The starting design is a nanobody of 112 residues that finds no well-defined resting place on its target, a DUF2511 domain-containing protein from Pseudomonas. Every structure and binding outcome here comes from prediction, and none from measurement.

Target sequence: MRFCLMFPAVLALAGCGGEGGVTVSHAEYGEKWPFTVEKVELACQDGPPSALAKTEDGKLYALNGSARSKASQNGWLDGRLISKPNPELPGTTMDYSEISARAMKLCPSYAG

Starting nanobody: EVQLVESGGGLVQAGGSLRLSCVASGIDISNTGLAWYRQPPGNERDWVATIDGDVTLYADSVKGRFTVSRDNAKNTLYLQMNSLEPEDTATYYCWDDDRRIWGQGTLVTVSS

In silico complex, binder last:
Amino acid sequence: MRFCLMFPAVLALAGCGGEGGVTVSHAEYGEKWPFTVEKVELACQDGPPSALAKTEDGKLYALNGSARSKASQNGWLDGRLISKPNPELPGTTMDYSEISARAMKLCPSYAG
Amino acid sequence: EVQLVESGGGLVQAGGSLRLSCVASGIDISNTGLAWYRQPPGNERDWVATIDGDVTLYADSVKGRFTVSRDNAKNTLYLQMNSLEPEDTATYYCWDDDRRIWGQGTLVTVSS
């Protein structure tokens, strides 16, 4: 709960996700959950759309190429750093493209 | 070798329409984030539209007039441009967001 309140105090409800993002979690995705952490808050920086995952410690991880291109100047980390190994393809990580797509839908430029 | 090749540019009257194509080779575009950018004469390259999975996003200046789409069977990205204005005059580039590769560009000139 403390994590959910680290910003503005009073809004009574929305919880962490209601303050600016959508929270996705291992519980929601089950075996398809691609990350080494239990949950992330999704975000998007527009023009071009940069898909981001925010971990509980406040770090932002780039989920798409546009975000990776801006990562150094914005202090974002690469999303592979929080990705689980892919047991079917050793040396690779699990796919998070569906979660990246959800993050992009948070951008105002999203058409639908 | 991955290549993106744009076509369909040309001279068109204001209010007209054009469809640009970007044929990809060396990759399967069904799993790639793709975008259109444009560079007006004497200006920087500006983001126009993105398609990634089922998600489409548009710059405010083209929303409602331009439609990005793809045909996975032809490995081709499209940009349908309607209600063209002289301000749409630019070289249009196809961009692979994951591999950070540009096409060669195709020139669109919109006359009064």

Residues are numbered sequentially along each chain, not by an antibody scheme. Each mutant is built on the reference, the best design so far, and compared with it.

We begin with V55W, which enlarges a CDR2 valine that has no assignable partner. Against the reference, the predicted advantage in binding goes to the reference. The mutant's placement is also uncertain, so contacts offer no explanation.

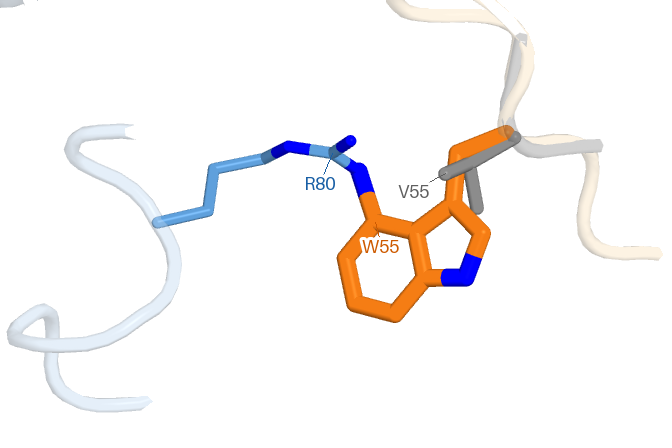
V55W near target Arg80, with the old binder laid onto the new pose; the old side chain is gray, the new one orange and target residues blue. Dashes in these pictures mark polar contacts in a single prediction; the text follows the consensus of the predictions, so the two can differ.

D52L/D98Y removes acids from CDR2 and CDR3, neither with known contacts. Grafting the pair onto the reference loosens its predicted grip. No reliable pose emerges, and we cannot separate the two effects.

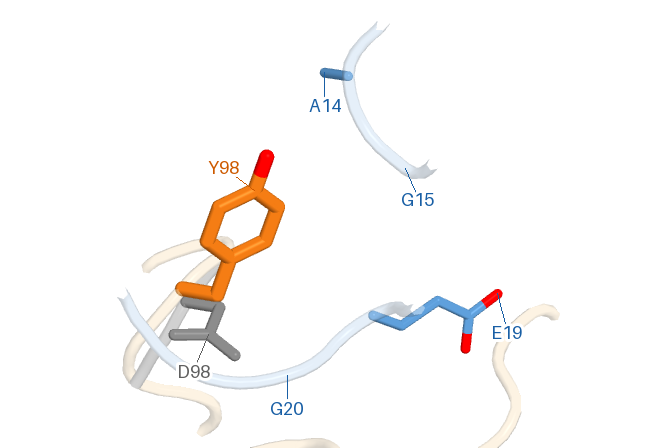
D98Y near target Ala14, Gly15, Glu19 and Gly20, with the old binder laid onto the new pose.

L57S puts a small polar side chain in place of a CDR2 leucine whose partners are unknown. The result is a looser predicted binder than the reference. It remains poorly placed; losing hydrophobic surface may be the cost.

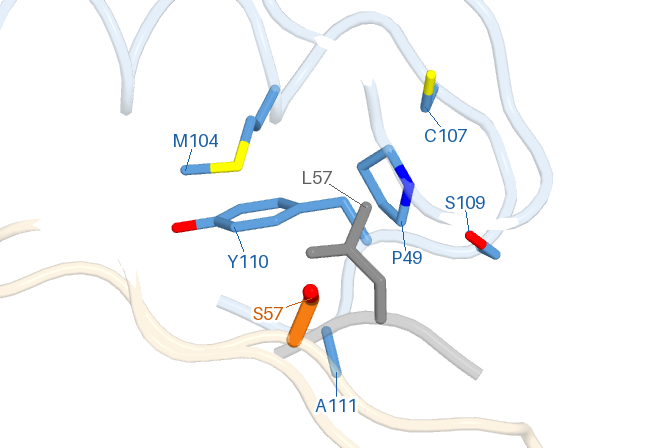
L57S with target Pro49, Met104, Ser109 and Tyr110.

L57N exchanges the same leucine for an amide of similar size. Once it is made, the predicted interaction is undermined. Again there is no dependable pose, but both results suggest that polarity is unwelcome here.

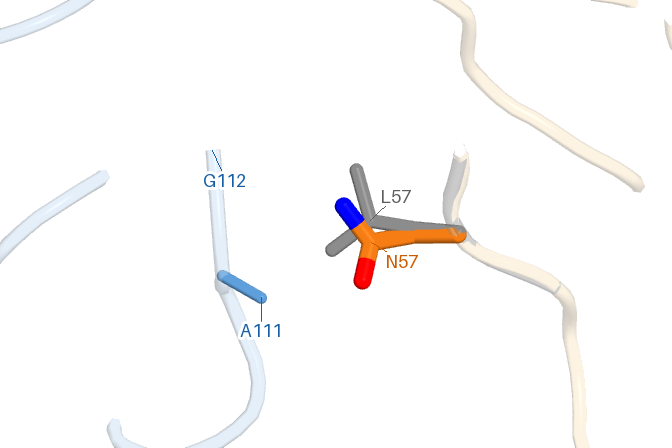
L57N near target Ala111 and Gly112, with the old binder laid onto the new pose.

N31D/L57F adds an acid to CDR1 and an aromatic ring to CDR2, at positions without established contacts. The predicted advantage goes to the mutant by a wide margin, and it becomes the reference. We now have a defined interface: Phe57 rests against target Pro49, Met104, Ser109 and Tyr110, while Asp31 has no consistent partner. A nonpolar ring suits this largely hydrophobic patch, but the gain can only be credited to the pair.

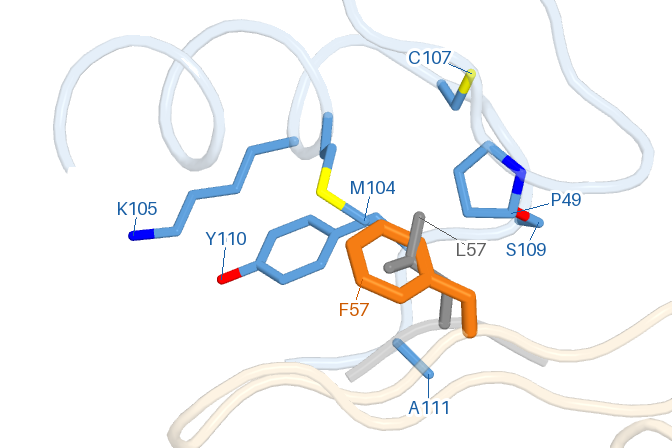
L57F with target Pro49, Met104, Ser109 and Tyr110.

Next is Y58H. In CDR2, Tyr58 lies against target Ala111 and forms a backbone-to-backbone hydrogen bond with target Ser109. Grafting histidine here greatly loosens the predicted grip. The backbone bond survives, but the smaller ring loses Ala111, which may account for part of the decline.

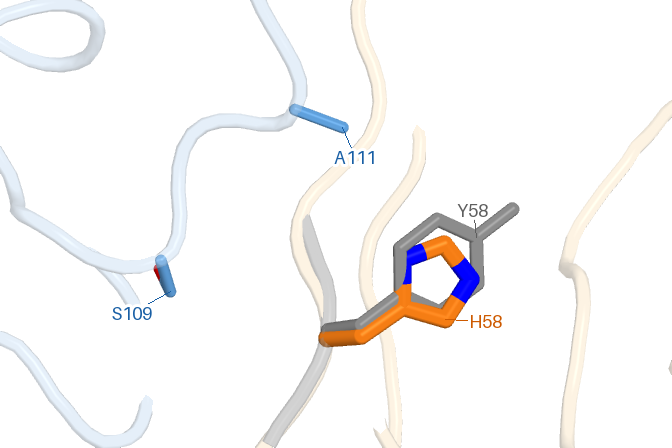
Y58H with target Ser109 and Ala111.

F57H changes the ring that sits among target Pro49, Met104, Ser109 and Tyr110. The mutant is a much looser predicted binder. His57 keeps those neighbors and adds a hydrogen bond to the Met104 backbone, while binder Asp52 loses touch with Met104. The new bond probably fails to repay the cost of burying a polar ring.

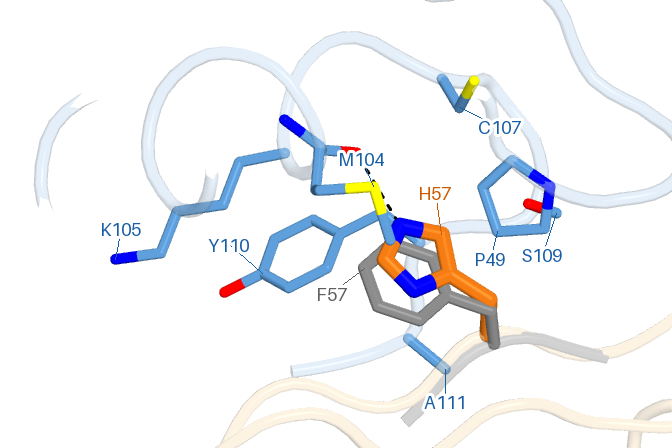
F57H with target Pro49, Met104, Ser109 and Tyr110.

Y58T shortens the side chain lying on target Ala111. With this replacement, the modelled interaction is weakened. Thr58 holds the Ser109 backbone bond but misses Ala111. In CDR3, Asp97 loses a hydrogen bond to target Gly65, and Arg100 no longer sits close to target Arg68. Lost packing and bonding plausibly outweigh any relief from repulsion.

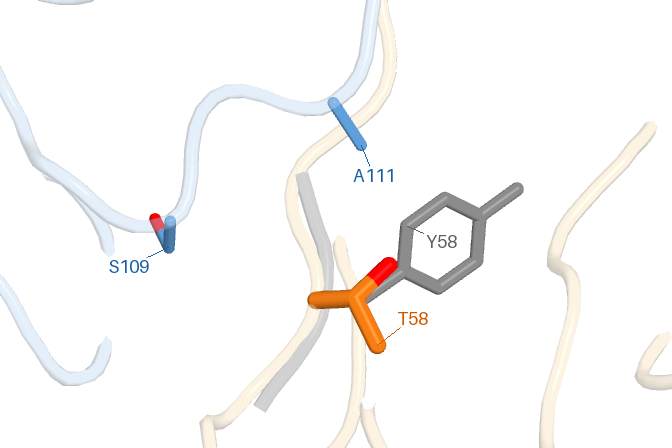
Y58T with target Ser109 and Ala111.

G33A adds a methyl group to a CDR1 glycine that makes no lasting target contact. The predicted advantage lies heavily with the reference. Ala33 has no steady partner either, so contacts do not explain this; the binder's own structure may need glycine's flexibility or small size.

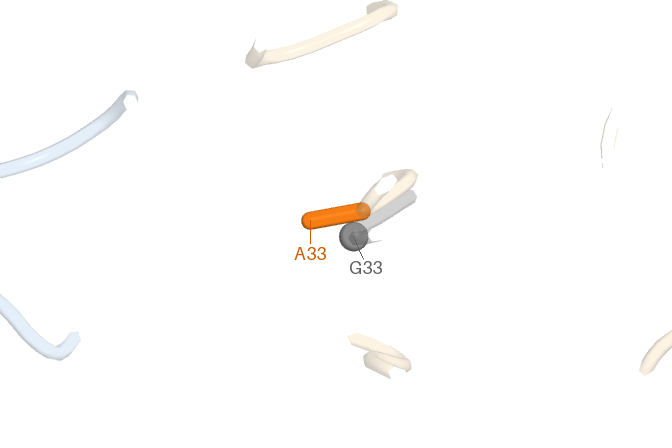
G33A, with no target residue close enough to be drawn.

F57Y adds a hydroxyl to the ring in the target's Pro49 and Met104 patch. Grafting it on sharply loosens the predicted grip. The complex no longer has a trustworthy pose, suggesting that the site has neither room nor a partner for this polar group.

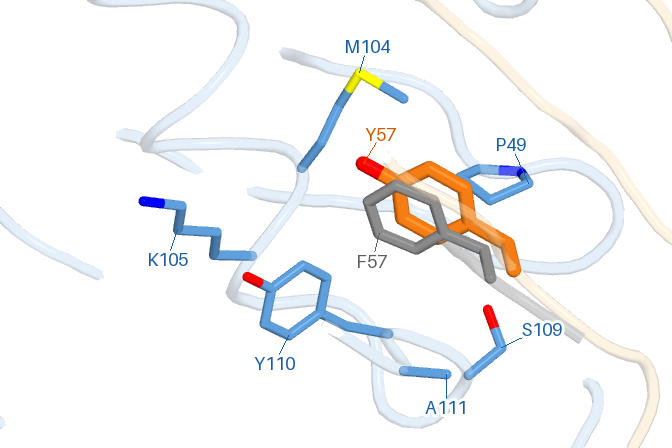
F57Y with target Pro49, Met104, Ser109 and Tyr110.

Y58E places an acid where tyrosine meets target Ser109 and Ala111. This gives a looser predicted binder than the reference. Glu58 retains both the backbone bond and the Ala111 contact, so merely reaching Ala111 is not enough. Tyrosine's broad ring may cover it better, or help support the loop.

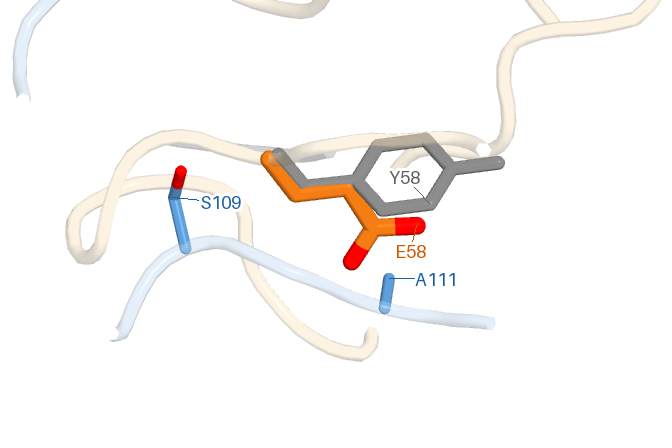
Y58E with target Ser109 and Ala111.

R100E reverses a CDR3 charge that lies near the similarly positive target Arg68. Once it is made, the predicted interaction is strengthened, and the mutant becomes the reference. Glu100 touches target Gly65 and forms a salt bridge with Arg68, while binder Asp98 gives up its own bridge to that arginine. Since one bridge replaces another, removing the repulsion is a likely source of the gain.

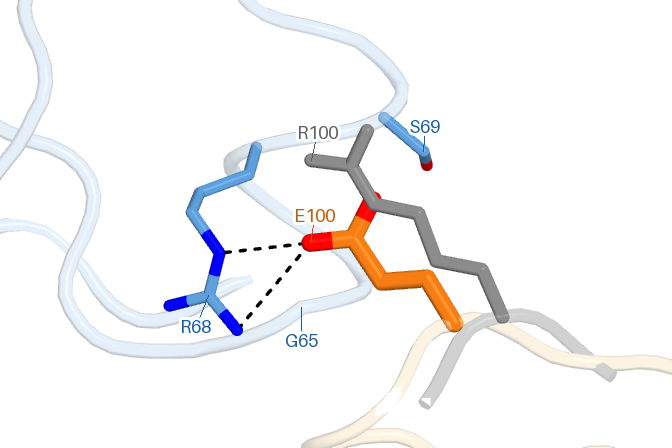
R100E with target Gly65, Arg68 and Ser69.

Now consider D97L. Binder Asp97 nestles against target Asn64 and Gly65, and hydrogen-bonds to the backbones of Gly65 and Ser66 and to the Ser66 side chain. The reference has a large predicted advantage. Leu97 only grazes Gly65, Ser66 and Arg68. These residues lie at the start of a helix, where exposed backbone NH groups typically welcome a carboxylate, and leucine's side chain cannot accept their hydrogen bonds.

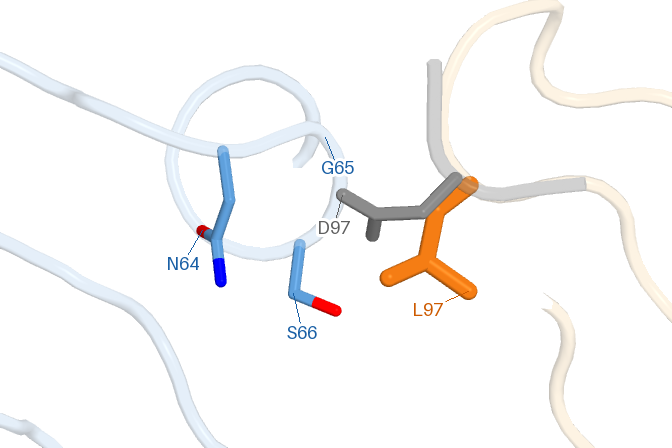
D97L with target Asn64, Gly65 and Ser66.

D52P/F57L alters two CDR2 residues: Asp52 touches target Met104, and Phe57 occupies the hydrophobic patch. Grafting both leaves the predicted grip about the same, so the reference stays. Pro52 reaches Ala101 as well as Met104, and Leu57 keeps the ring's partners. Binder Val55 shifts from target Gly112 to Lys105, Thr56 loses its backbone bond to Gly112, and Asp97 trades packing on Gly65 for a hydrogen bond to Asn64. Leucine can evidently serve in this setting, although proline may be compensating for it.

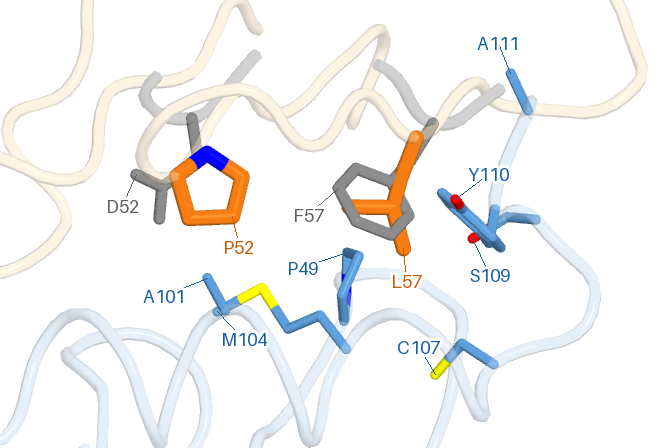
D52P/F57L with target Pro49, Ala101, Met104 and Tyr110.

D97Y puts a large ring in place of the aspartate bonded to target Gly65 and Ser66. The mutant is a far looser predicted binder. Tyr97 leans on both residues without hydrogen-bonding to them. Binder Lys63 gains a bond to the target Pro108 backbone, but Thr56 loses its bond to Gly112 and Glu100 leaves Gly65. Bulk seems a poor substitute for the carboxylate.

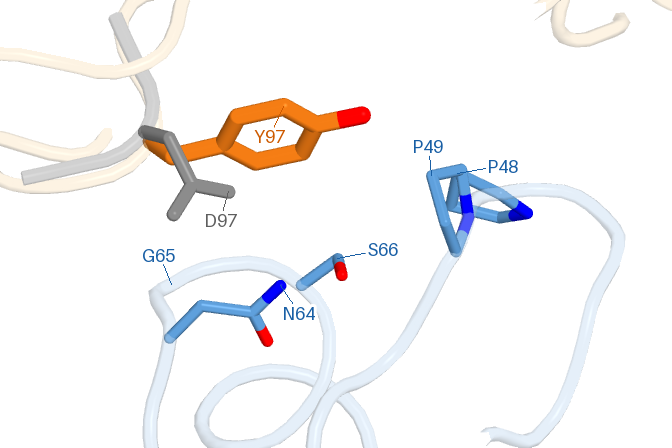
D97Y with target Asn64, Gly65 and Ser66.

D97N keeps the shape of that same aspartate but removes its charge. With it, the predicted interaction is severely undermined. Asn97 still bonds to target Ser66, but loses the Gly65 bond and the packing on Asn64 and Gly65. The helix end probably wants both the negative charge and the paired acceptor oxygens.

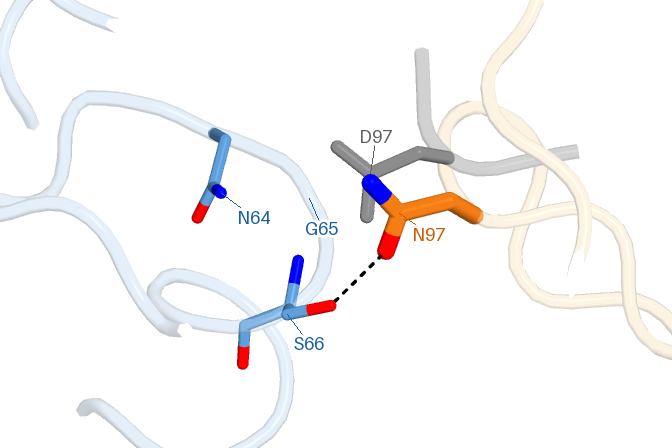
D97N with target Asn64, Gly65 and Ser66.

V55L lengthens a CDR2 side chain that touches target Tyr110 and Gly112. The predicted advantage goes to the mutant, which becomes the reference. Leu55 keeps Tyr110 and exchanges Gly112 for Ala101 and Lys105 on the neighboring helix. The added hydrophobic reach appears to outweigh losing binder Thr56's bond to Gly112 and Glu100's contact with Gly65.

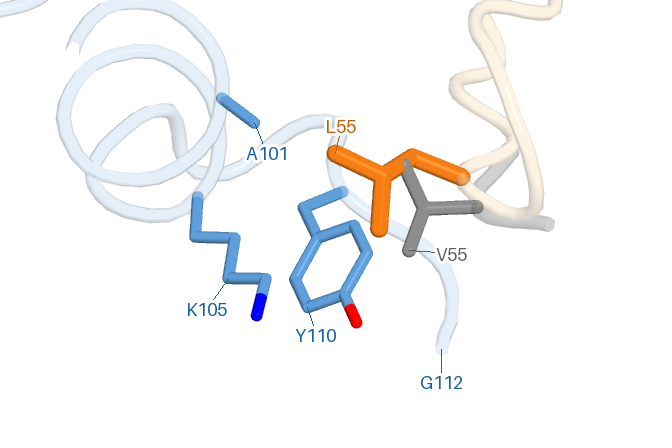
V55L with target Ala101, Lys105, Tyr110 and Gly112.

Y58F/D97R removes the hydroxyl from the tyrosine beside target Ser109 and Ala111, and reverses the charge bonded to Gly65 and Ser66. Grafting the pair greatly loosens the predicted grip. Phe58 keeps the tyrosine's contacts, whereas Arg97 merely rests on Gly65, and binder Glu100 loses its salt bridge to Arg68. The arginine is the likelier cause, given the earlier replacements there, but neither change is tested alone.

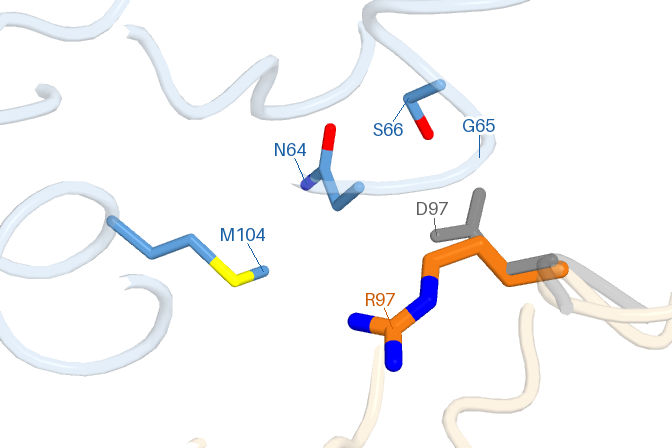
D97R with target Asn64, Gly65 and Ser66.

D52M gives a longer, nonpolar side chain to the position touching target Met104. The mutant is predicted to bind about as tightly as the reference, which stays. Met52 additionally reaches target Ser97 and Ala101, binder Thr56 regains its Gly112 bond, and binder Asp97 adds bonds to Asn64 and Gly65. Why these contacts bring no gain is unclear.

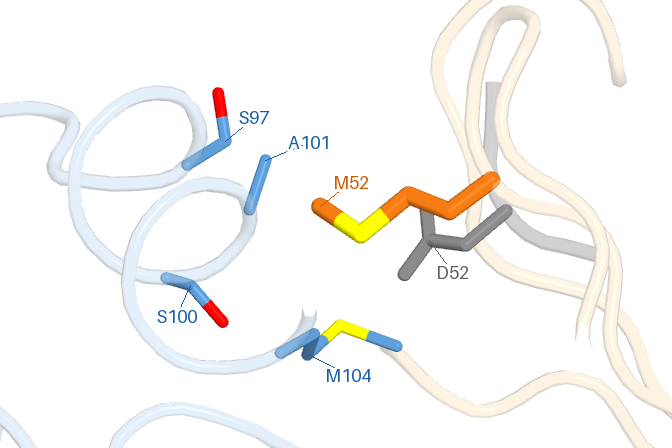
D52M with target Ser97, Ala101 and Met104.

The best design overall carries N31D/V55L/L57F/R100E. It has a confidently modelled interface and far better predicted binding than the start.

Final nanobody: EVQLVESGGGLVQAGGSLRLSCVASGIDISDTGLAWYRQPPGNERDWVATIDGDLTFYADSVKGRFTVSRDNAKNTLYLQMNSLEPEDTATYYCWDDDREIWGQGTLVTVSS

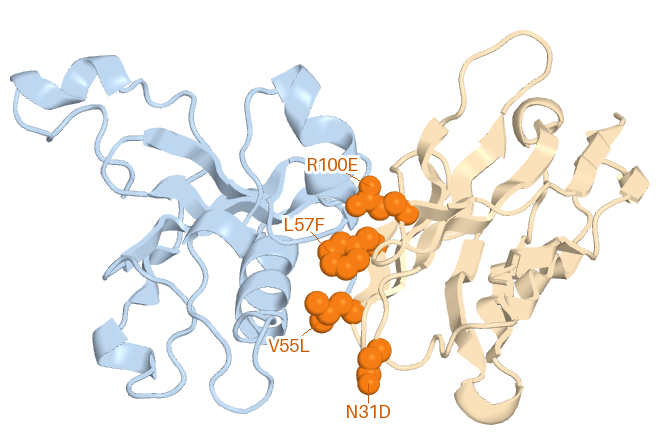
The final complex, with the target pale blue, the binder pale orange and side chains that differ from the start as orange spheres.

What does this target want? The predictions favor nonpolar cover over its Pro49, Met104 and Tyr110. Binder Phe57 supplies it, flanked by Leu55 reaching toward target Ala101 and Lys105, and by Thr50 and framework Trp47 on Pro49. Beside this patch, binder Thr56 and Tyr58 make backbone bonds with target Ala111 and Ser109, and tyrosine is the preferred side chain at 58. Binder position 52 appears tolerant.

In CDR3, the predictions favor acids: Asp97 at the helix end formed by target Gly65 and Ser66, and Glu100 opposite target Arg68. They argue against polar groups at binder position 57, a positive charge at 100, and replacing Asp97, even with asparagine. They also favor keeping binder Gly33, although it makes no steady contact with the target.